# Designing a nanobody against ArsD: a review of side-chain changes

The target is the arsenical resistance operon transcriptional repressor ArsD, from Bacteria.

Target sequence: MKIEFYEPAMCCTTGLCGPSVDERLVRLNEDLRRLQAEEPGITVERYAINQRPFKFRDNADVYKLVTANGKKILPVTTVDGKVVKTRNYPSYDEMRAELDRGTHES

Starting nanobody, numbered sequentially along the chain: QVQLVESGGGLVRPGGSLRLSCAASGSSISSFDMGWYRQAPGKQRELVARINLDGDIEYADSVKGRFTISRDNAKNAVYLQMNSLKPEDTAVYYCNALVITDTPLDYWGQGTQVTVSS

In silico complex, binder last:
Amino acid sequence: MKIEFYEPAMCCTTGLCGPSVDERLVRLNEDLRRLQAEEPGITVERYAINQRPFKFRDNADVYKLVTANGKKILPVTTVDGKVVKTRNYPSYDEMRAELDRGTHES
Amino acid sequence: QVQLVESGGGLVRPGGSLRLSCAASGSSISSFDMGWYRQAPGKQRELVARINLDGDIEYADSVKGRFTISRDNAKNAVYLQMNSLKPEDTAVYYCNALVITDTPLDYWGQGTQVTVSS
């Protein structure tokens, strides 16, 4: 089971980002830690569009979404290569449901 | 617009070596992630090697330890050193330049044939 996050550019200009923390990312990190503790076989990877453009092209569905909608479609989440969320990060419940679906349906 | 021209392909015996070159013109490749892909007849194009701006390199498992990608931004060129060549390496090899800004800029060369045969 592989979860991949296709993310907007993570360039943070020095001092302009300040101590402001994106609470969506804090929540995501907490949810991912919980999920990985429950399911140690999960692989999680994250790709910023400005750092790993090849990864975006590698997934045709992700690439089509970005090409058609622009960067505002990000973040995009895939589970085992299939798009499950666009424009925002998935919640713990959403990720749990995808993992349970894959396990029962395989 | 970037134009990519591959060279250095040819016929080589198994176990031999070739060095492919990809000359870029029109713009500097210093802003692009660069890669080599190959396509054998009747097969899909597949990754051989790619190198990101930060120096991260990825090889296909089938070529690890035998092929080496490098870039030279001063010469506006990318190279693929291919050692210990096998018949299954026979393919057209393509150079690729990719960056995604407001729009994807995704450029390919015309390809150079590599044939590994007795």
């Amino acid at each position: 089971m592989k979860i991949e996050f296709y993310e907007p550019a993570m360039c943070c200009t020095t001092g302009l980002c300040g101590p402001s923390v994106d609470e969506r990312l804090v929540r995501l990190n907490e949810d991912l830690r919980r999920l990985q503790a429950e399911e140690p076989g999960i692989t999680v990877e994250r790709y910023a569009i400005n750092q790993r453009p090849f990864k975006f092209r590698d997934n045709a569905d992700v690439y089509k979404l970005v090409t058609a909608n622009g960067k505002k479609i990000l973040p995009v989440t895939t589970v085992d290569g299939k798009v499950v969320k666009t424009r925002n990060y998935p919640s713990y419940d959403e990720m749990r449901a995808e993992l349970d679906r894959g396990t029962h349906e395989s | 617009q970037v134009q990519l021209v591959e060279s250095g392909g040819g016929l080589v015996r198994p176990g031999g070596s070739l060095r492919l070159s990809c000359a870029a013109s029109g713009s500097s490749i210093s802003s692009f992630d660069m890669g080599w892909y190959r396509q054998a007849p009747g097969k899909q194009r597949e990754l051989v090697a790619r190198i990101n701006l930060d120096g991260d390199i990825e090889y296909a498992d089938s070529v690890k330890g035998r092929f080496t990608i490098s870039r030279d931004n001063a010469k506006n060129a990318v190279y693929l050193q291919m050692n210990s060549l096998k018949p299954e390496d026979t393919a057209v090899y393509y150079c690729n330049a990719l960056v995604i800004t407001d729009t994807p800029l995704d450029y390919w060369g015309q390809g150079t044939q590599v044939t590994v045969s007795s």

Every structure and every binding outcome described here was computed from modelled interfaces; none was measured.

## Trial 1: P104→L

This trial changed one CDR3 residue of the binder, P104, to leucine. Predicted affinity was far lower, and the baseline stayed as it was. In the baseline, P104 lay against the target's Y63. With leucine there, the model no longer settled on a dependable placement, so no new contacts can be read. Both side chains are nonpolar, so lost greasiness is not the likely cause; leucine's different size and shape may simply have suited the spot beside Y63 less well.

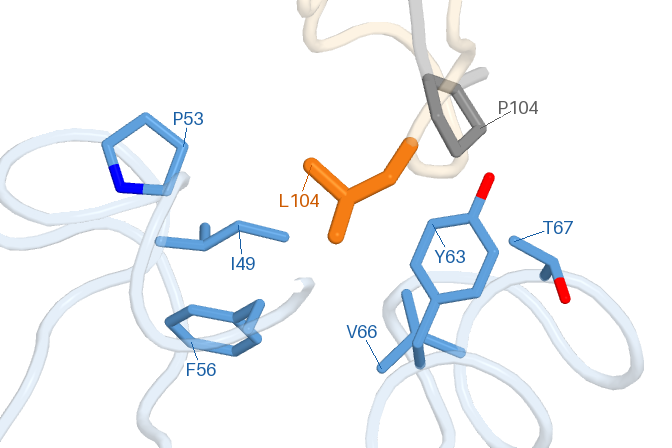
Close-up of P104→L, with the old side chain in gray, the new one in orange and the target's I49, P53, F56, Y63, V66 and T67 in blue. Each close-up shows one of several predicted models, with close polar atoms joined by dashes; a bond that most other predictions lack is treated as absent in the text.

## Trial 2: I100→P

Here the binder's I100, also in CDR3, became proline. The change was predicted to diminish binding severely, so isoleucine was kept. I100 had rested against a nonpolar patch of the target made by I49, P53 and F56. The proline variant gave no trustworthy interface to compare. Proline is nonpolar too but smaller, and it probably filled less of the space beside those three residues.

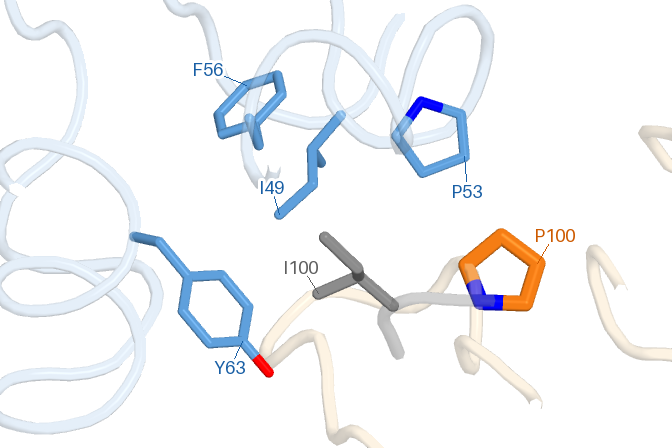
Close-up of I100→P with the target's I49, P53, F56 and Y63.

## Trial 3: N52→L + I100→L + D56→W + D106→V

Four changes were made together, two in CDR2 (N52→L and D56→W) and two in CDR3 (I100→L and D106→V). The combination was predicted to bind far worse, and none of it was carried forward. In the baseline, N52 only grazed the target's Q51, R52 and F54, while D56 lay against R52. I100 covered I49, P53 and F56, and D106 formed a salt bridge with R57. The model lost its grip on the complex, so the damage cannot be divided among the four. One plausible contributor is D106→V, which removed a negative charge facing the target's positive R57.

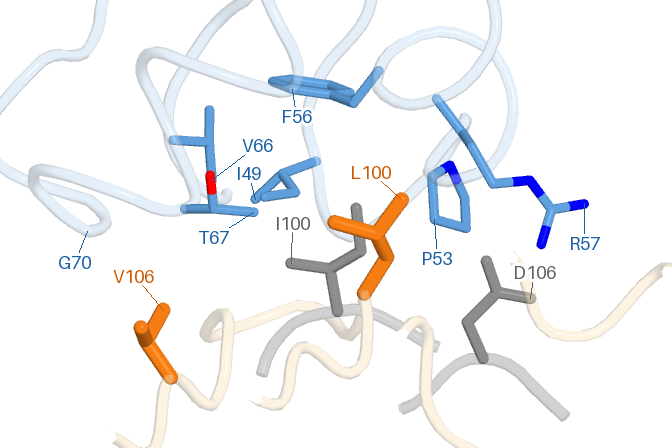
Close-up of I100→L and D106→V with the target's I49, P53, F56, R57, V66, T67 and G70.

## Trial 4: L98→R

The binder's L98, in CDR3, was changed to arginine. Predicted affinity fell a long way, and L98 remained in the baseline. The leucine had sat against the target's P53, F54 and R57, and no reliable pose survived its replacement. Arginine brings a positive charge to a place that offers two nonpolar residues and another positive one, so repulsion from R57 is a reasonable inference.

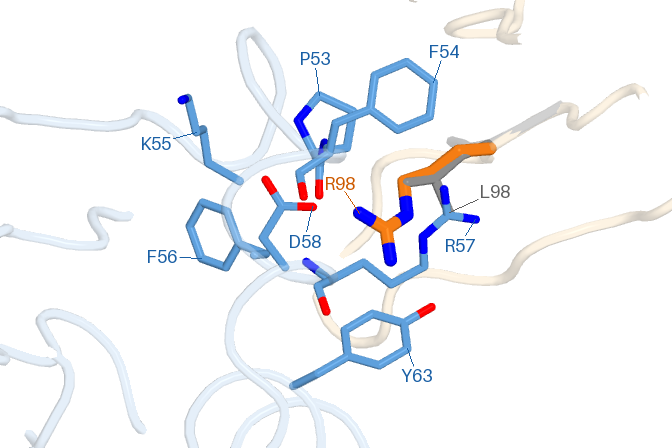
Close-up of L98→R, laid onto the earlier design's pose, with the target's P53, F54, K55, F56, R57, D58 and Y63.

## Trial 5: D33→K + M34→F + I100→Y + P104→L

This trial joined two CDR1 changes, D33→K and M34→F, to two in CDR3, I100→Y and P104→L. The set was predicted to bind far worse than the baseline, which was left alone. D33 had touched the target's P53 and F54, and M34 had made only a glancing contact with F54. I100 covered I49, P53 and F56, and P104 met Y63. None of these contacts could be followed into the variant, whose modelled placement was unreliable. P104→L had already done badly alone, so it may have contributed here, and D33→K put a positive charge near a target surface that already carries R52 and K55.

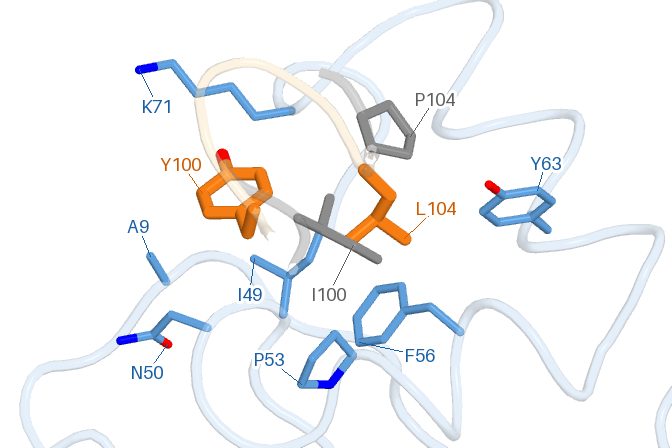
Close-up of I100→Y and P104→L with the target's A9, I49, N50, P53, F56, Y63 and K71.

## Trial 6: M34→W + D54→Q + N96→W + L98→Q

One change fell in CDR1 (M34→W), one in CDR2 (D54→Q) and two in CDR3 (N96→W and L98→Q). Together they were predicted to weaken binding greatly, and the baseline did not move. Before the changes, D54 formed a salt bridge with the target's R52, N96 hydrogen-bonded to R57, and L98 lay on P53, F54 and R57; M34 just reached F54. Afterwards there was no interface the model could stand behind. Glutamine is uncharged, so D54→Q gave up the attraction to R52, while L98→Q put a polar group against nonpolar neighbors. Either could have hurt, but the trial does not separate them.

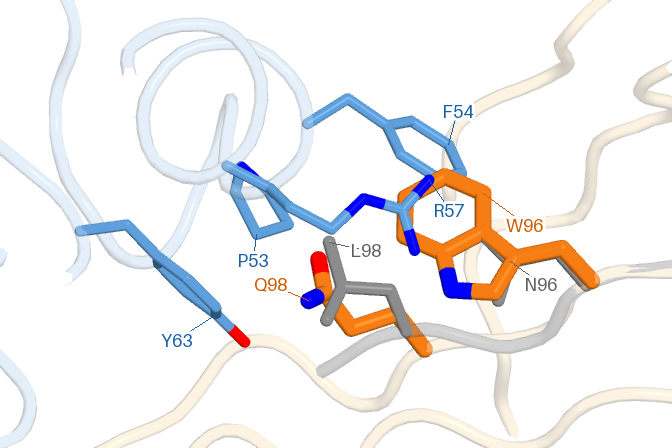
Close-up of L98→Q and N96→W, laid onto the earlier design's pose, with the target's P53, F54, R57 and Y63.

## Trial 7: G35→V + R50→M + N52→W + P104→G

The changes here were G35→V in CDR1, R50→M and N52→W in CDR2, and P104→G in CDR3. Predicted affinity was far lower, and all four were dropped. R50 had been the busiest of these residues: it lay on the target's F54 and formed a salt bridge with D58, despite sitting near the equally positive K55. G35 and N52 made only light contacts, and P104 met Y63. The variant's placement was too uncertain to show what replaced them. Methionine cannot pair with D58 through charge, which probably counted against the set.

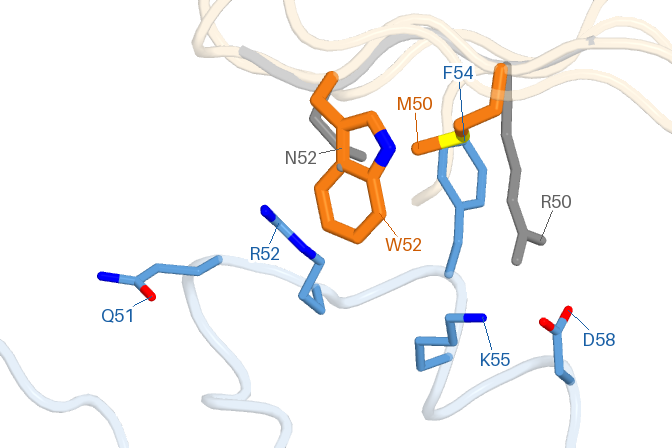
Close-up of N52→W and R50→M, laid onto the earlier design's pose, with the target's Q51, R52, F54, K55 and D58.

## Trial 8: S31→N + D33→E + D56→E + T101→I

Two CDR1 changes, S31→N and D33→E, were combined with D56→E in CDR2 and T101→I in CDR3. The set was predicted to bind better, and all four changes entered the baseline. E33 kept the contacts with the target's P53 and F54, added one with R52, and hydrogen-bonded to the backbone of F54. At position 56, a simple contact with R52 became a salt bridge. Residue 31 had no lasting contact either way, and residue 101 still only brushed K71, though neighboring D102 gained a hydrogen bond to K71's backbone. Glutamate carries aspartate's charge on a longer side chain, which may explain the better reach toward R52; the trial itself does not show which change mattered.

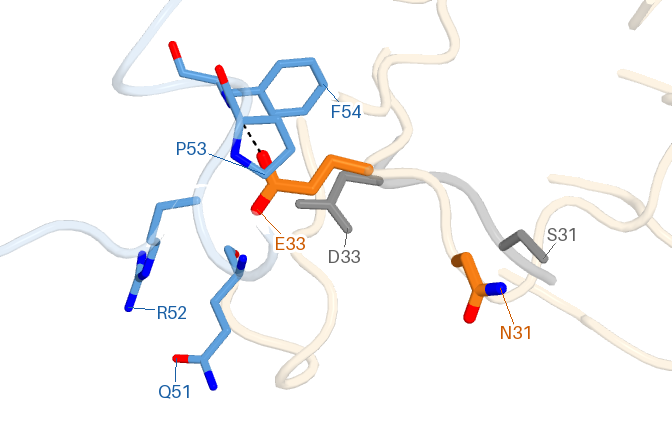
Close-up of D33→E and S31→N with the target's Q51, R52, P53 and F54.

## Trial 9: G35→V + R50→K + I100→F + I101→M

Against the new baseline, this trial changed G35→V in CDR1, R50→K in CDR2, and I100→F and I101→M in CDR3. It was predicted to bind far worse, and the baseline was retained. R50 had contacted the target's F54 and paired with D58, I100 had covered I49, P53 and F56, and G35 and I101 had lightly touched F54 and K71. The model offered no dependable replacement for these contacts. Lysine keeps the positive charge, so charge alone does not account for the result. Altered side-chain size at several close-fitting positions is a likelier reason, but it remains unassigned.

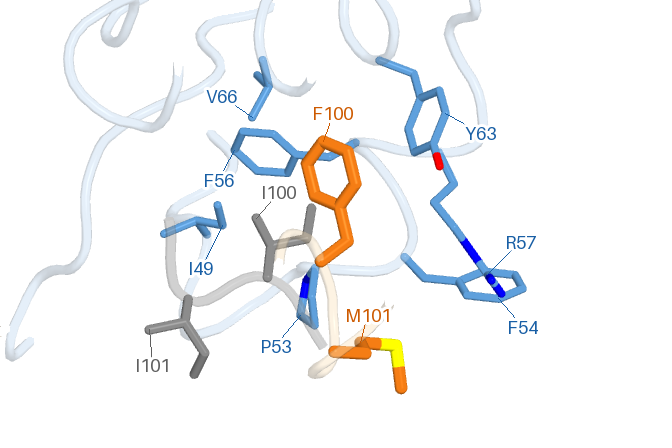
Close-up of I100→F and I101→M with the target's I49, P53, F54, F56, R57, Y63 and V66.

## Trial 10: N96→G + L98→T + D102→L + T103→I

All four changes fell in CDR3. The combination was predicted to diminish binding by a wide margin and was not kept. N96 had hydrogen-bonded to the target's R57, and L98 had covered P53, F54 and R57. D102 had bonded to K71's backbone through both its side chain and its own backbone, while T103 had skimmed V66, T67 and G70. No settled pose remained. Glycine and leucine cannot supply the side-chain hydrogen bonds of N96 and D102, and threonine is smaller and more polar than leucine, so several losses may have added up.

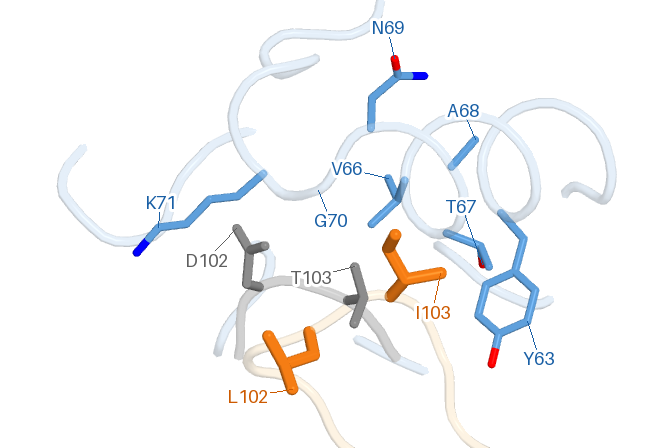
Close-up of D102→L and T103→I, laid onto the earlier design's pose, with the target's Y63, V66, T67, A68, N69, G70 and K71.

## Trial 11: L98→F

This trial returned to L98 alone, replacing it with phenylalanine. Binding was predicted to be worse, though not drastically so, and leucine stayed. F98 held on to the target's P53, F54 and R57 and added Y63. The binder's L53 also gained contacts with Q51 and P53, while D102 lost its side-chain hydrogen bond to K71's backbone. More contact did not bring a better prediction; the larger aromatic ring may have fitted less comfortably than leucine.

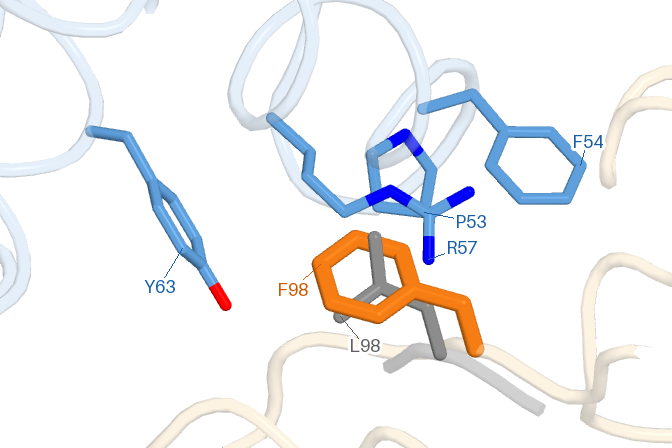
Close-up of L98→F with the target's P53, F54, R57 and Y63.

## Trial 12: I101→T

In CDR3, I101 was changed to threonine, the residue the starting design had there. The variant was predicted to bind better, so T101 joined the baseline beside N31, E33 and E56. Both side chains merely grazed the target's K71. Elsewhere, L53 came to rest on Q51 and I100 reached Y63, while D102 lost its side-chain hydrogen bond to K71's backbone. Threonine is more polar than isoleucine, which may suit a position with so little nonpolar contact, but the direct contacts explain little of the gain.

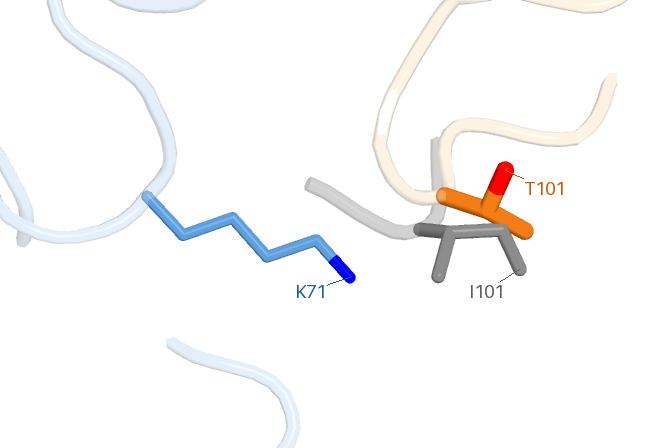
Close-up of I101→T with the target's K71.

## Trial 13: E33→D

Here the CDR1 glutamate E33 went back to the starting aspartate, with everything else in the baseline held fixed. Predicted affinity was much lower, and E33 was retained. The glutamate had touched the target's R52, P53 and F54, formed a salt bridge with R52 and hydrogen-bonded to F54's backbone. D33 kept only the contacts with P53 and F54. The binder's L53 also left Q51, and R50 no longer sat close to the positive R57. Both acids carry the same charge, so the shorter reach of aspartate is the likely reason.

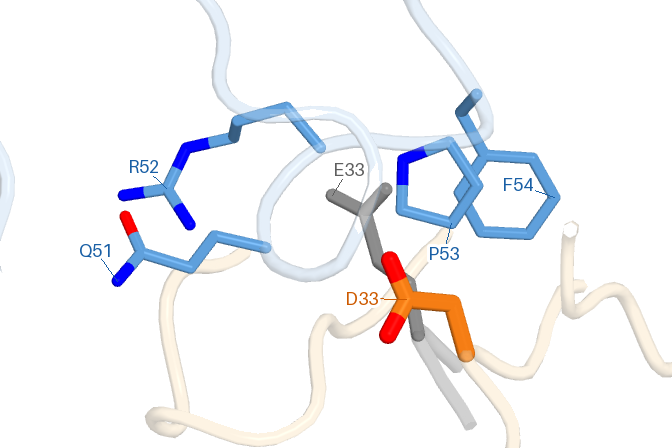
Close-up of E33→D with the target's Q51, R52, P53 and F54.

## Trial 14: D106→S

The CDR3 aspartate D106 was replaced by serine. The change was predicted to bind far worse, leaving the baseline with D106. That aspartate had formed a salt bridge with the target's R57, and without it the modelled complex lost its definition. Serine is polar but uncharged, so it could not replace the attraction to R57. Polarity alone seems not to have been enough.

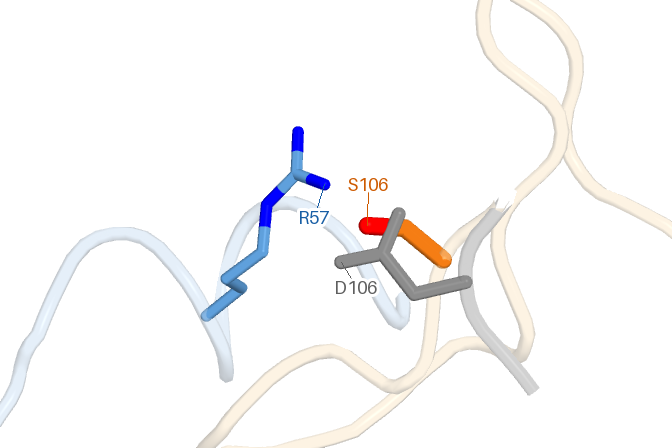
Close-up of D106→S, laid onto the earlier design's pose, with the target's R57.

## Trial 15: G35→A + N52→Y + I57→L + N96→S

This set comprised G35→A in CDR1, N52→Y and I57→L in CDR2, and N96→S in CDR3. Predicted affinity was essentially unchanged, and the baseline was kept. A35 made fuller contact with the target's F54. Y52 gave up N52's hydrogen bonds to Q51 and its backbone but lay against R52 and K55. L57 lost a faint touch on R52, and S96 kept the hydrogen bond to R57 but not the contact with F54. Farther off, D106 gained a hydrogen bond to Y63 and W108 a contact with R57, while I100 let go of Y63. Gains and losses may have roughly cancelled.

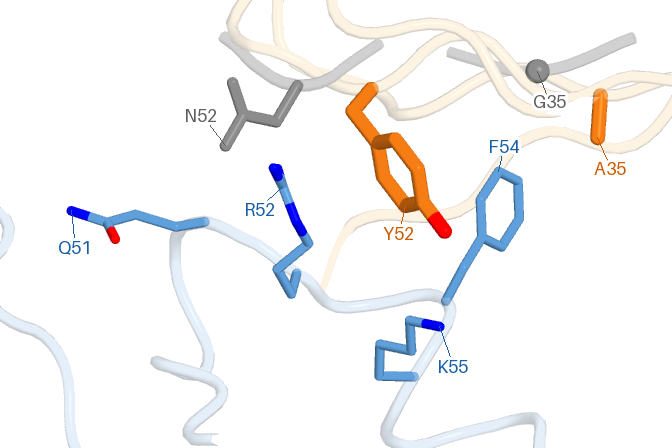
Close-up of N52→Y and G35→A with the target's Q51, R52, F54 and K55.

## Trial 16: I57→Q

I57, at the edge of the interface in CDR2, became glutamine. The variant was predicted to bind better, and Q57 was carried forward. The isoleucine had only skimmed the target's R52, and the glutamine made no lasting contact at all. L53 also lost its contact with Q51. The contacts therefore do not explain the improvement.

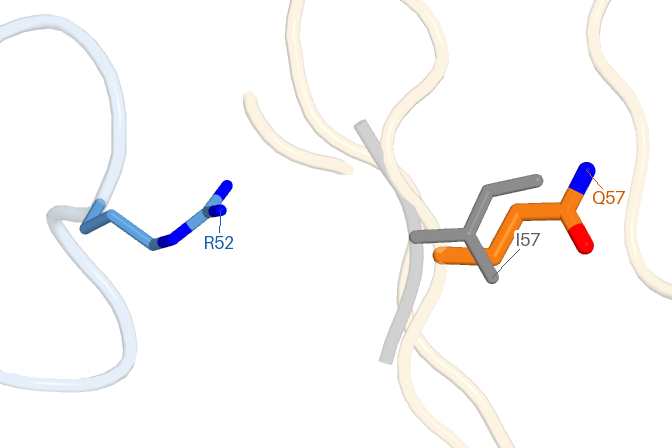
Close-up of I57→Q with the target's R52.

## Trial 17: E33→Y + M34→W + L53→R + N96→F

The changes were E33→Y and M34→W in CDR1, L53→R in CDR2 and N96→F in CDR3. Together they were predicted to bind far worse, so the baseline stood. Y33 still met the target's P53 and F54 and hydrogen-bonded to N50's backbone, but the contact with R52 and the bond to F54's backbone were gone. F96 lay on F54 and R57 without N96's hydrogen bond to R57. W34 and R53 made only slight contacts. The binder also lost E56's salt bridge with R52 and D54's hydrogen bond to Q51. New contacts between K71 and the backbones of T101 and D102, and between P104 and V66, did not compensate. Losing negative charge near R52 probably mattered, though no single change can be blamed.

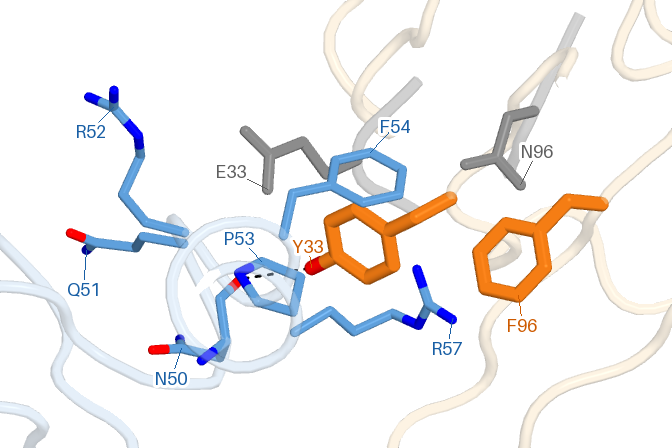
Close-up of E33→Y and N96→F with the target's N50, Q51, R52, P53, F54 and R57.

## The design after the last trial

The best design was the one set by I57→Q. It differs from the start by S31→N, D33→E, D56→E and I57→Q, and its predicted affinity is far higher than that of the starting nanobody.

Final nanobody sequence: QVQLVESGGGLVRPGGSLRLSCAASGSSISNFEMGWYRQAPGKQRELVARINLDGEQEYADSVKGRFTISRDNAKNAVYLQMNSLKPEDTAVYYCNALVITDTPLDYWGQGTQVTVSS

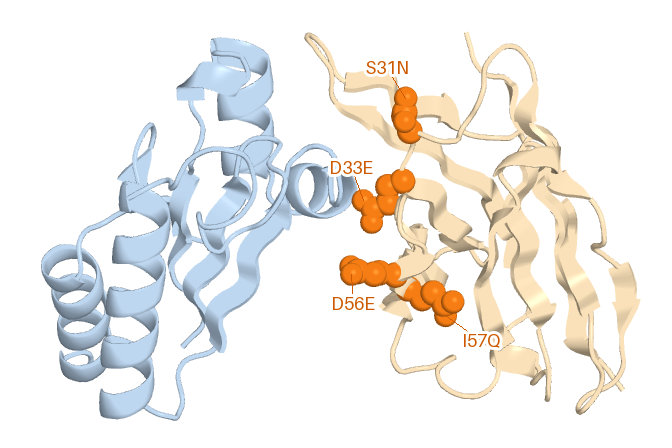
The whole final complex, with the target in pale blue, the binder in pale orange and the side chains that differ from the start shown as orange spheres.

## What this target wants from a binder

The predictions favor a binder that matches two features of ArsD: a nonpolar surface around I49, P53, F54, F56 and Y63, and the positive charges of R52, K55 and R57.

For the charges, the clearest lessons are at positions 33 and 106. Glutamate at 33 was strongly preferred to aspartate when tested alone, consistent with its longer reach to R52 and F54's backbone. Aspartate at 106 faces R57, and uncharged serine was far worse. E56 and E58 form salt bridges with R52 and K55 in the final model, but E56 arrived with other changes and E58 was never varied. R50 pairs with the target's D58; both sets that replaced it did badly, though neither isolates it.

For the nonpolar surface, the predictions favor leucine at 98, where arginine was far worse and phenylalanine moderately worse. They also favor isoleucine at 100 over proline, and proline at 104 over leucine. Other replacements at these positions appeared only in groups that did poorly, so they are discouraged rather than ruled out.

N96 hydrogen-bonds to R57. Serine kept that bond in a set that held level, while sets carrying tryptophan, glycine or phenylalanine there fell far behind. At the edges, the predictions favor threonine over isoleucine at 101 and glutamine over isoleucine at 57, even though contacts say little about why.

The main things to avoid are positive charge next to R57, loss of the acids facing R52 and R57, and the assumption that a larger side chain or a longer list of contacts means tighter predicted binding.